Designing a minibinder for a Malassezia PRELI/MSF1 domain protein

The surface that the binder covers is a largely hydrophobic patch of helices, strands and loops, bordered by polar side chains and exposed backbone. It belongs to a PRELI/MSF1 domain-containing protein from Malassezia, and the sequence shown may be just one domain. The binder has 66 residues, forming two helices joined by a short loop. Every structure and every verdict on binding here comes from computation, not measurement.

Target sequence: MTRSFATSTLFPYPFPQVAQAIWFKYPNPYAEHVCSIDVLDHSVCPRTGIVSVERLISLNQNIPSWAKRLIGIGDSFFAFEQIQFHPQRNYVEMHTVNLSHRELFQMNEDITYAPDRDETRYDQAAHIQFLGLGHRPNALVSSAVTKIEDAALTRFRENAKRGRWGFMHVLKALYDCPDA

Starting binder: MDEEEEEAEKFFIIAFDFLLELIESSSSSSSFFFYLVALLKFVRRFERALERLRRRERRRRRRRRR

Folding the sequences together gives this model.
């Protein structure tokens, strides 16, 4: 079963400023769980000028190692992020998927930044597909899976809000003047 | 459904509700994925445990008929 949400908001900064700020999004106080970001590939298409970046994101889990071993998970949670900067079309797109535990669930996040007058429109969509639970012959198991899906979507929506707050913090730090 | 299966279901409900509360009350984004994985694995383990109990009951019925 696939669960999804989408949101749209405006950052009160011109698009060129927001596009530049993407590179400084981490670290920030609202993303302490992000342990590391490693650039895996960087390329520029010579015909279109499109800049493509691939990043590996590592999330810190503040859980004791014995609990992780009991559940059978690794020390870190990994996600893969693809960023494309489109200079001719004047927008940025970002696509993120989990690499960890893809046999249990697949989470996709799609973000776009585009100019909206003197501001920047931010569109975010997320999709979560739970795997290996396609047959639900027991009513108790079916109810449990539905509750997990609802809780995960709710929590993911809240994390997305915190992510927008984190980016707003970065934008303020980069561009707001002490004396306006 | 036998009495053993009913007791397993009661335990599952209590443990599941406790684990689900950890997801809903977590303030840390890093803990969310841990609890999500733990819950999904816990549900899979419970489903397998129910299947084992049902297989055992089928064997008990066959032996009683002999």
């Amino acid at each position: 079963m696939t669960r999804s949400f989408a949101t749209s908001t405006l950052f009160p900064y011109p698009f060129p400023q927001v596009a530049q700020a993407i590179w400084f999004k981490y670290p920030n106080p609202y993303a302490e769980h992000v342990c590391s970001i490693d650039v895996l590939d960087h390329s520029v298409c010579p015909r279109t000028g499109i800049v493509s970046v691939e990043r590996l994101i590592s999330l810190n889990q503040n859980i004791p190692s014995w609990a992780k071993r009991l559940i059978g998970i690794g020390d870190s949670f990994f996600a893969f992020e693809q960023i494309q900067f489109h200079p001719q079309r004047n927008y940025v797109e970002m696509h993120t998927v989990n690499l960890s535990h893809r046999e249990l669930f697949q989470m996709n996040e799609d973000i776009t930044y585009a100019p909206d007058r003197d501001e920047t429109r931010y569109d975010q969509a997320a999709h979560i597909q739970f795997l290996g639970l396609g047959h639900r012959p027991n009513a108790l198991v079916s109810s449990a899976v539905t509750k997990i899906e609802d809780a995960a979507l709710t929590r993911f929506r809240e994390n997305a809000k915190r992510g927008r707050w984190g980016f707003m913090h970065v934008l303020k730090a980069l561009y707001d003047c002490p004396d306006a | 459904m036998d009495e053993e299966e009913e007791e397993a279901e009661k335990f599952f409900i209590i443990a599941f509700d406790f684990l689900l509360e950890l997801i809903e009350s977590s303030s840390s984004s890093s803990s969310f994925f841990f609890y999500l994985v733990a819950l999904l694995k816990f549900v899979r383990r419970f489903e397998r445990a129910l299947e084992r109990l049902r297989r055992r009951e089928r064997r008990r019925r066959r032996r009683r008929r002999r």

Mutations are always in the binder. Each variant is made from the baseline, meaning the best design so far, and compared with it.

1. Q: What happens with p.Glu9Tyr, p.Ile13Met, p.Val37Phe and p.Lys41Ile? A: The result is a large predicted loss, and the starting design remains the baseline. There, binder Glu9 and Ile13 rest on target Leu140, Val37 meets target Ile73 and His101, and Lys41 hydrogen-bonds to the backbone of target Ile71 and Gly72. Isoleucine cannot make those side-chain bonds, and phenylalanine may crowd the valine's site. The variant cannot be placed reliably on the target, however, so the cause is uncertain.

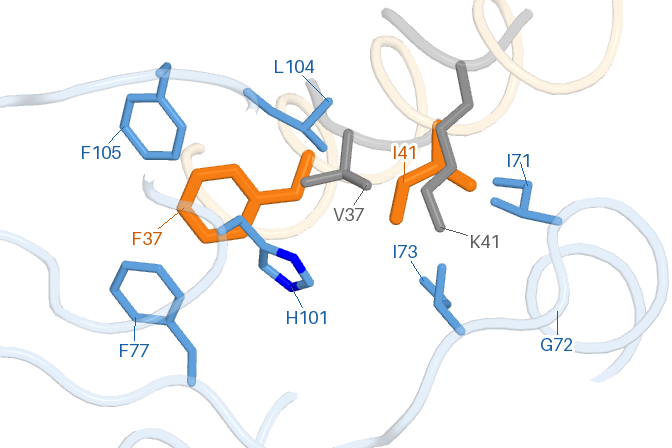
Close-up of p.Val37Phe and p.Lys41Ile near target Ile71, Gly72, Ile73 and His101, with old side chains gray, new ones orange and target residues blue. In every panel, a dashed line is a polar contact in that particular model; the text goes by what most predictions agree on, which may be fewer bonds.

2. Q: How does p.Arg65Pro fare? A: It is computed to be neutral and is not kept. Neither residue makes a lasting contact with the target. Proline disrupts helices, but this close to the end of the second helix it probably has little to disturb.

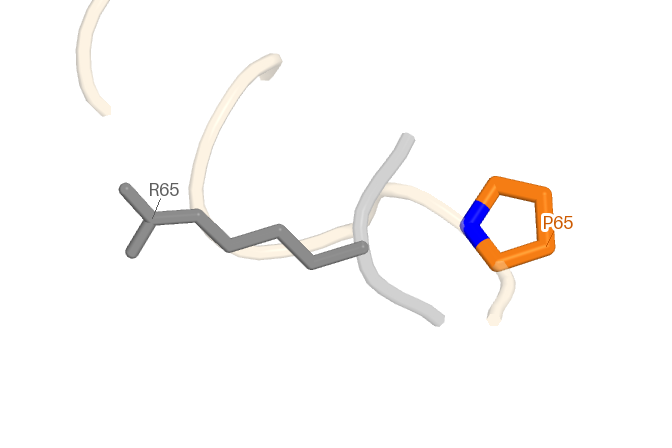
The site of p.Arg65Pro, with the old binder laid onto the new pose and no target residue close enough to draw.

3. Q: What does p.Phe18Glu do? A: The prediction hardly moves, and the baseline stands. This first-helix position has no steady hold on the target with either the ring or the acid. Elsewhere, binder Phe34 gains neighbors while Ser28 and Lys41 lose hydrogen bonds, with no evident net benefit.

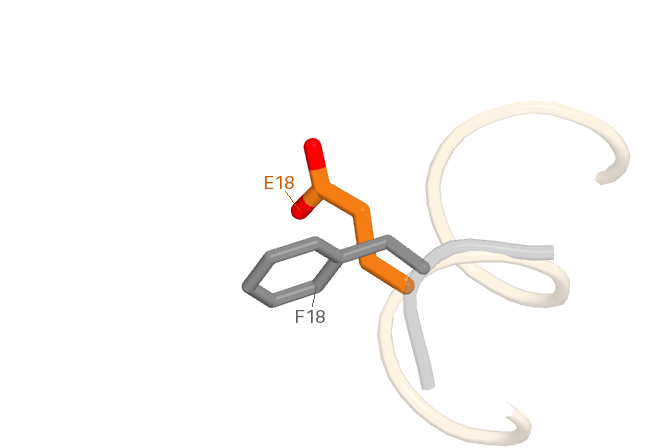
The site of p.Phe18Glu, with no target residue close enough to draw.

4. Q: What follows from p.Leu20Phe? A: The variant ties with the baseline in silico and is set aside. Binder Leu20, in the first helix, leans against target Lys147, and the larger phenylalanine also reaches target Ala151. There appears to be room for a ring, but an added contact need not improve a design.

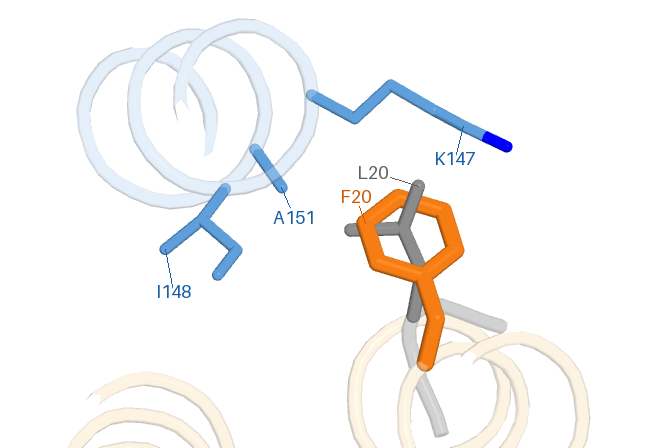
Close-up of p.Leu20Phe with target Lys147, Ile148 and Ala151.

5. Q: How do p.Ser28Asn, p.Arg44Met and p.Arg45Phe perform together? A: They bring no clear predicted change, and none is kept. Binder loop residue 28 loses its backbone hydrogen bond to target Arg155. Binder Met44 still touches target Leu104 but cannot reproduce arginine's bond to the backbone of target Glu103, while position 45 gives up a glancing contact with target Ile71. These polar links seem dispensable here, perhaps offset by a new bond from binder Ser26 to target Arg155.

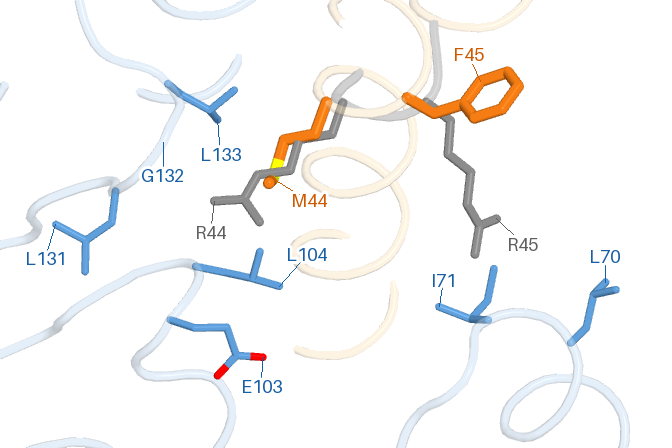
Close-up of p.Arg44Met and p.Arg45Phe with target Leu70, Ile71, Glu103 and Leu104.

6. Q: What comes of p.Phe12Trp with p.Phe16Met? A: The pair is computed to be unfavorable and is dropped. In the baseline, both phenylalanines lie along a target helix, Phe12 against its Leu140 and Ala144, and Phe16 against its Ala144, Lys147 and Ile148. A bulkier ring or a flexible chain may fit that surface less well, but the variant's modelled position is too uncertain to show this.

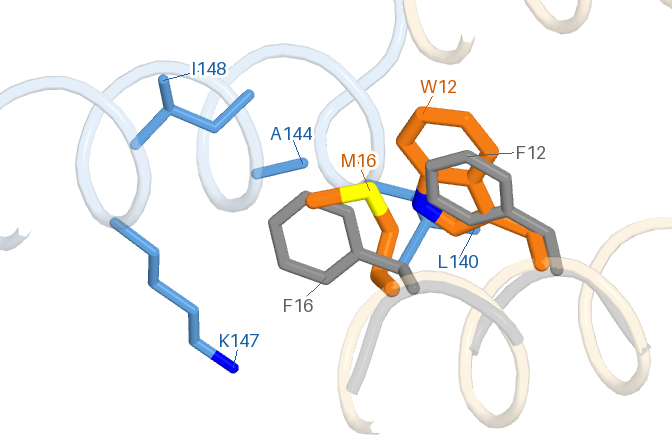
Close-up of p.Phe12Trp and p.Phe16Met with target Leu140, Ala144, Lys147 and Ile148.

7. Q: What about p.Ser31Thr, p.Phe33Val and p.Leu40Tyr? A: This variant underperforms in silico, so the baseline holds. Originally, binder Ser31 only grazes target Ile63, whereas Phe33 sits against target Leu59, Phe77 and Met107, and Leu40 against target Phe130 and Ile148. Valine might underfill one hydrophobic site and tyrosine overfill the other. Without a dependable model of the new complex, both ideas remain guesses.

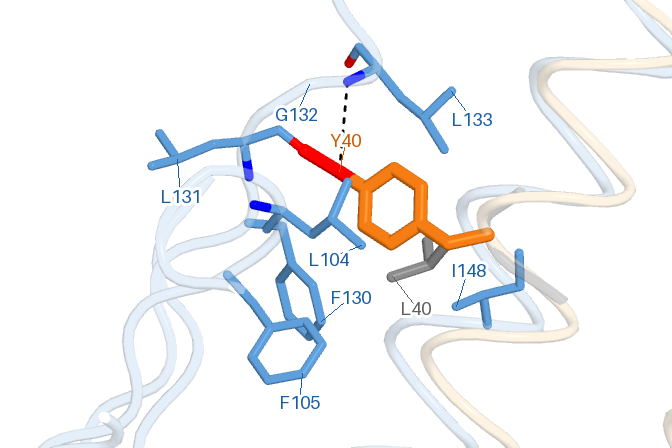
Close-up of p.Leu40Tyr with target Leu104, Phe105, Phe130 and Ile148.

8. Q: What is the effect of p.Ala15Lys, p.Phe18Glu and p.Glu24Gln? A: They give a predicted gain and become part of the baseline. Binder residue 15 still has no steady partner, Glu18 now brushes target Trp66, and Gln24 lightly touches target Arg155 as well as Ala151. Binder Leu19 also settles against target Trp66, and Ser30 gains a hydrogen bond to target Gln61. Since p.Phe18Glu alone is neutral, the benefit probably requires at least one of its companions and may act indirectly, through how the helices sit.

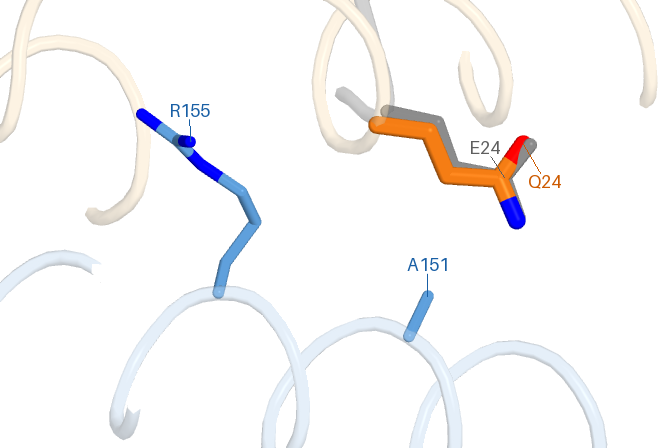
Close-up of p.Glu24Gln with target Ala151 and Arg155.

9. Q: How does the design respond to p.Ser31Ala and p.Glu47Met? A: The combination is computed to be favorable and is carried forward. Binder residue 31 touches target Gln61 before and after. Farther along the second helix, Met47 retains glutamate's contact with target Val141 and adds target His135 and Pro137. An uncharged, flexible chain plausibly suits this fairly nonpolar corner, and alanine favors helices, so either mutation could contribute.

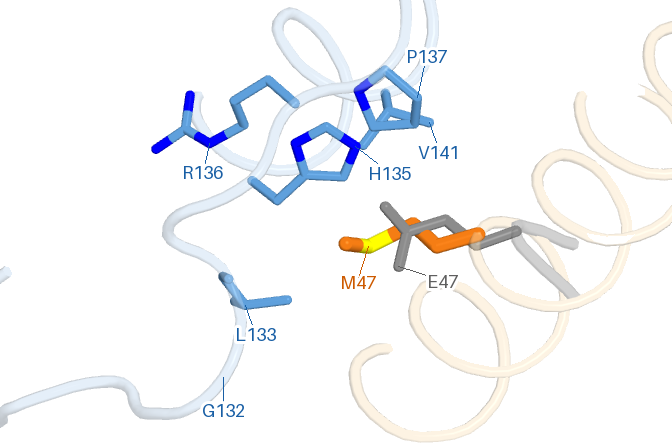
Close-up of p.Glu47Met with target His135, Pro137 and Val141.

10. Q: What do p.Glu18Pro and p.Met47Trp bring? A: A predicted loss follows, and both are discarded. Binder Pro18 loses the contact that glutamate makes with target Trp66 and may distort the first helix. Binder Trp47 still reaches target His135 and Pro137 but no longer Val141, suggesting that the rigid ring fits differently. The two effects cannot be separated.

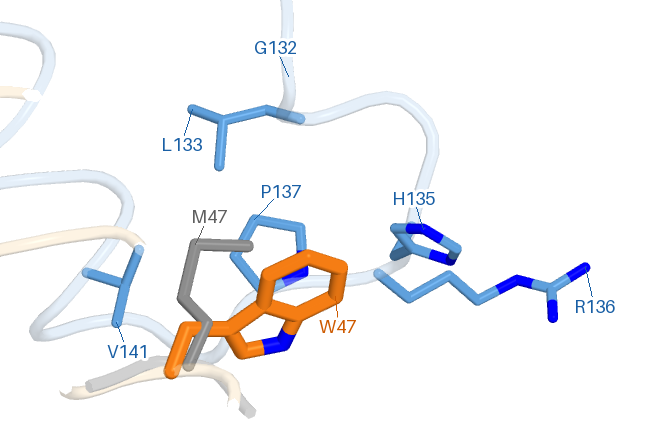
Close-up of p.Met47Trp with target His135, Pro137 and Val141.

11. Q: Where do p.Leu20Glu and p.Lys41Arg lead? A: They are computed to be unfavorable, leaving the baseline as it is. Binder Glu20 only skims target Lys147, where leucine sits snugly. Binder Arg41 forms a salt bridge with target Glu103 but loses lysine's contact with target Leu70 and its bond to the backbone of target Ile71. Pairing opposite charges apparently does not repay the lost packing, though either mutation may be responsible.

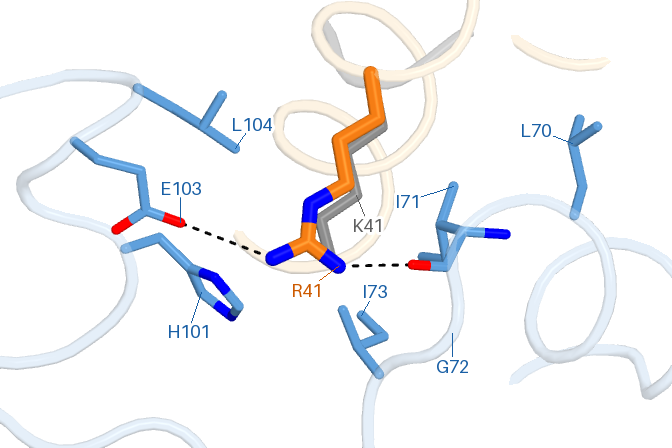
Close-up of p.Lys41Arg with target Leu70, Ile71, Glu103 and Leu104.

12. Q: What happens with p.Ile23Leu? A: It outperforms the baseline in silico and replaces it. Binder Ile23, near the end of the first helix, makes only faint contact with target Ala151 and Arg155. Leucine nestles against that alanine, and its backbone hydrogen-bonds to the arginine. Binder Phe11 and Lys15 also gain contact with target Leu70. Here one mutation earns the credit, perhaps because moving the side chain's branch away from the backbone lets the helix seat better.

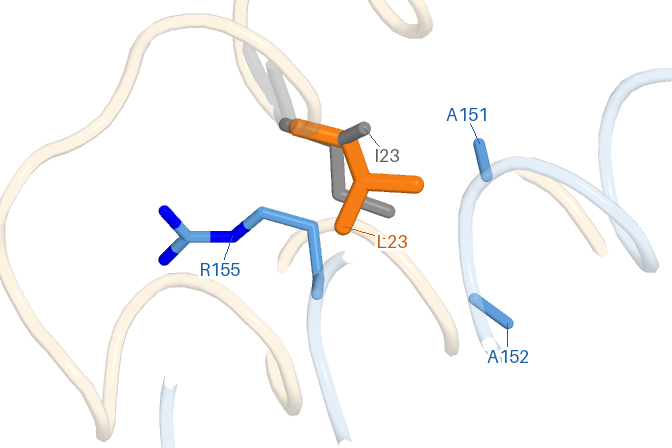
Close-up of p.Ile23Leu with target Ala151, Ala152 and Arg155.

13. Q: How does p.Lys41Met compare? A: It is neutral in silico, so lysine stays. Both side chains lie against target Ile71 and Leu104. In this baseline, binder position 41 seems to work through its long nonpolar stem more than through its charge.

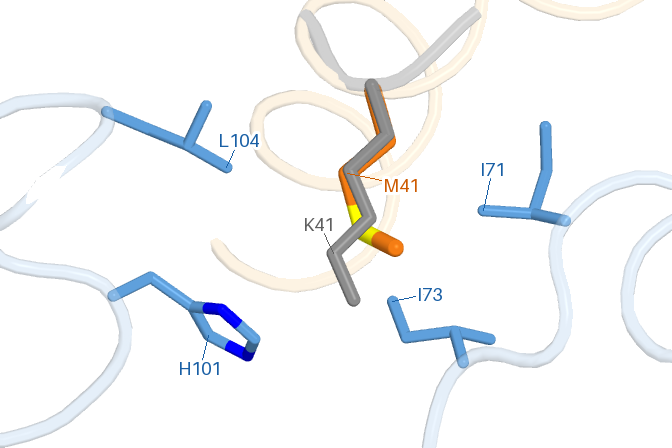
Close-up of p.Lys41Met with target Ile71, Ile73, His101 and Leu104.

14. Q: What results from p.Ser25Asn and p.Ser27Thr? A: Predicted binding is about the same, and the pair is not adopted. Binder residue 25 remains without a stable target contact. In the loop, Ser27 grazes target Arg155 and Arg162, while Thr27 grazes target Asn159 and Arg162. Exchanging small polar residues at this edge seems to matter little by itself.

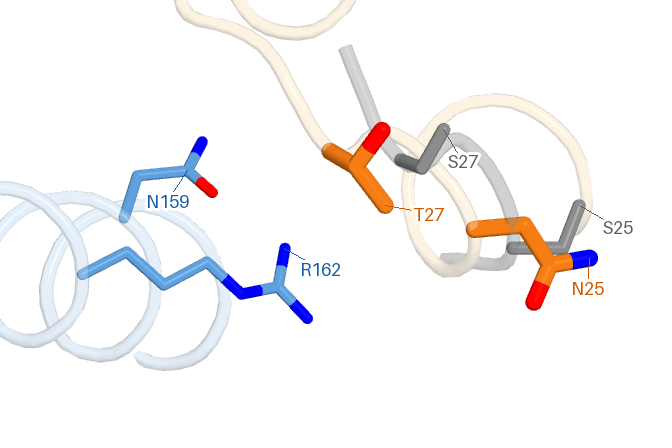
Close-up of p.Ser25Asn and p.Ser27Thr with target Asn159 and Arg162.

15. Q: How do p.Ser30Gly, p.Phe34Gln and p.Lys41Met fare? A: The variant is computed to be level with the baseline, which is retained. Binder Gly30 loses serine's hydrogen bond to target Gln61. Binder Phe34 spreads across target residues including Leu59, Ile63 and Phe77, whereas Gln34 keeps only target Gln61. Met41 preserves lysine's partners. New contacts appear, such as binder Leu22 with target Pro64, but they do not clearly explain why so much lost packing is tolerated.

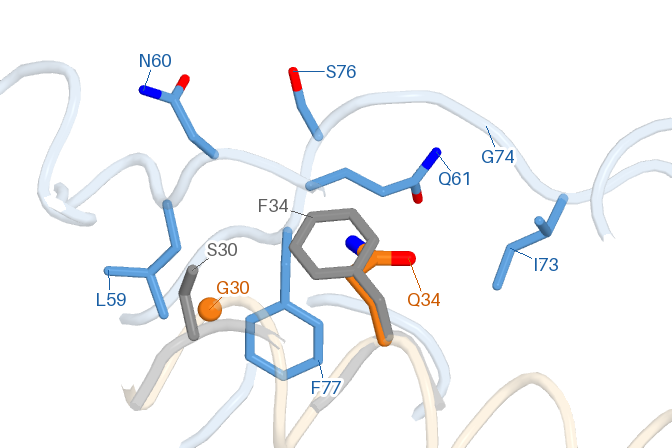
Close-up of p.Ser30Gly and p.Phe34Gln with target Leu59, Asn60, Gln61 and Phe77.

16. Q: What is the effect of p.Phe16Trp, p.Leu23Tyr, p.Ser30Arg and p.Val37Leu? A: The variant underperforms by a wide margin in silico and is dropped. Binder Trp16 loses contact with target Lys147, and Arg30 hydrogen-bonds to target Tyr26 in place of Gln61. Binder Tyr23 adds a bond to the backbone of target Ala151, and Leu37 adds contact with target Ile73. Every new side chain is larger, and binder Phe11 and Lys15 part from target Leu70, so the combined bulk may unseat the helices.

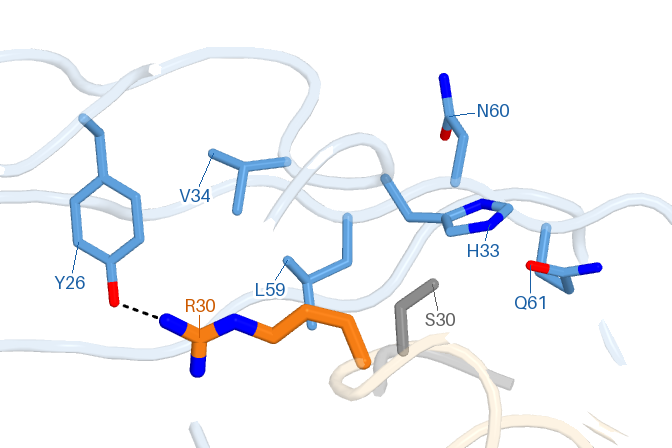
Close-up of p.Ser30Arg with target Tyr26, His33, Leu59 and Gln61.

17. Q: What comes of p.Ser27Thr, p.Ser29Trp, p.Val37Thr and p.Phe42Leu? A: Together they yield a predicted gain and define a new baseline. Binder Thr27 rests against target Arg162 and bonds to it through the backbone. Where binder Ser29 meets target His33 and Asn159, Trp29 covers target Phe156, Asn159 and Ala160. Binder Thr37 keeps target His101 but loses Phe105, and Leu42 largely withdraws from target Leu70 and Ile71. Binder Glu18 also gains a hydrogen bond to target Trp66. The broad Trp29 ring lying on a target helix is a plausible contributor, but no variant isolates it.

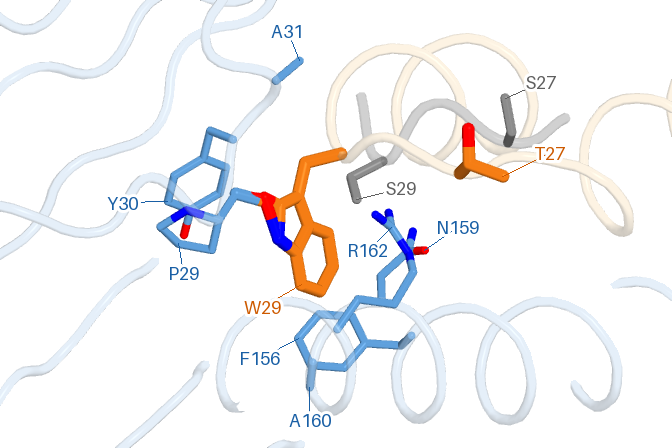
Close-up of p.Ser27Thr and p.Ser29Trp with target Phe156, Asn159, Ala160 and Arg162.

18. Q: What does p.Leu40Ile do? A: It makes no appreciable difference in silico, and leucine is kept. Both residues touch target Leu104 and Phe105, but isoleucine trades target Phe130 and Ile148 for Leu133. This hydrophobic site appears to accept either aliphatic shape.

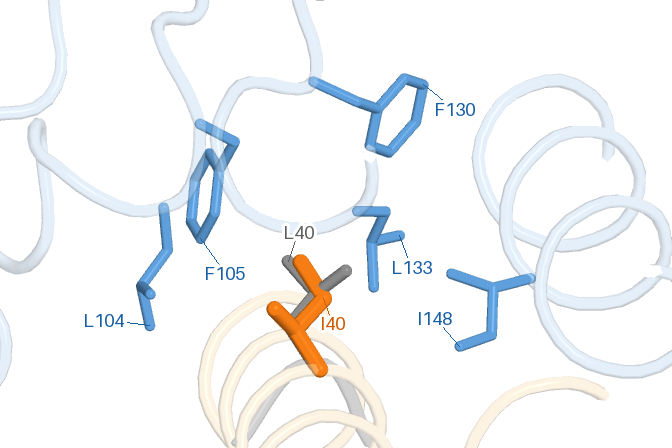
Close-up of p.Leu40Ile with target Leu104, Phe105, Phe130, Leu133 and Ile148.

The best design overall is variant 17, which shows a large predicted gain over the start and has a confidently modelled interface. It carries p.Ala15Lys, p.Phe18Glu, p.Ile23Leu, p.Glu24Gln, p.Ser27Thr, p.Ser29Trp, p.Ser31Ala, p.Val37Thr, p.Phe42Leu and p.Glu47Met.

Final binder: MDEEEEEAEKFFIIKFDELLELLQSSTSWSAFFFYLTALLKLVRRFMRALERLRRRERRRRRRRRR

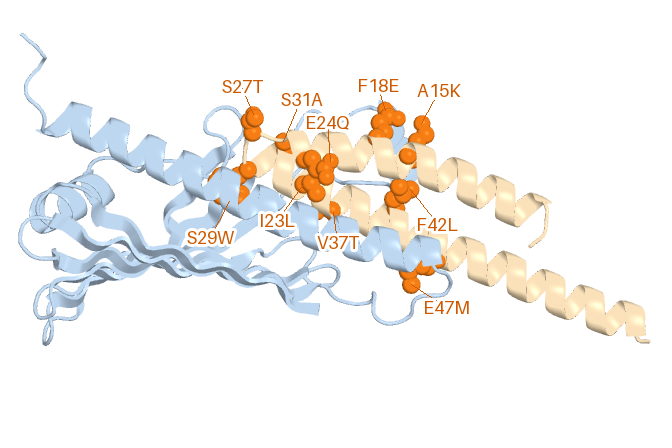
The whole final complex, with the target pale blue, the binder pale orange and side chains that differ from the start as orange spheres.

For this target, the predictions favor two helices with closely fitted hydrophobic faces. On the first, binder Phe12, Phe16, Leu20 and Leu23 follow the target helix from Leu140 to Ala151, and leucine over isoleucine at 23 is the clearest single preference. Binder Lys15, Glu18 and Leu19 gather around target Trp66.

On the second helix, the favored design places aromatic rings at 29, 32 and 33, aliphatic chains at 36, 39 and 40, and methionine at 47 beside target Pro137 and Val141. It keeps positions 30, 31 and 37 small, while 41 accepts lysine or methionine. The binder's loop offers backbone hydrogen bonds to target Arg155 and Arg162.

The predictions argue against enlarging several interface residues at once, replacing the phenylalanines at 12, 16 and 33, putting proline within the first helix, or trading packing for charge pairs. Each of these cautions comes from mutations made in combination, so none is established for a single residue.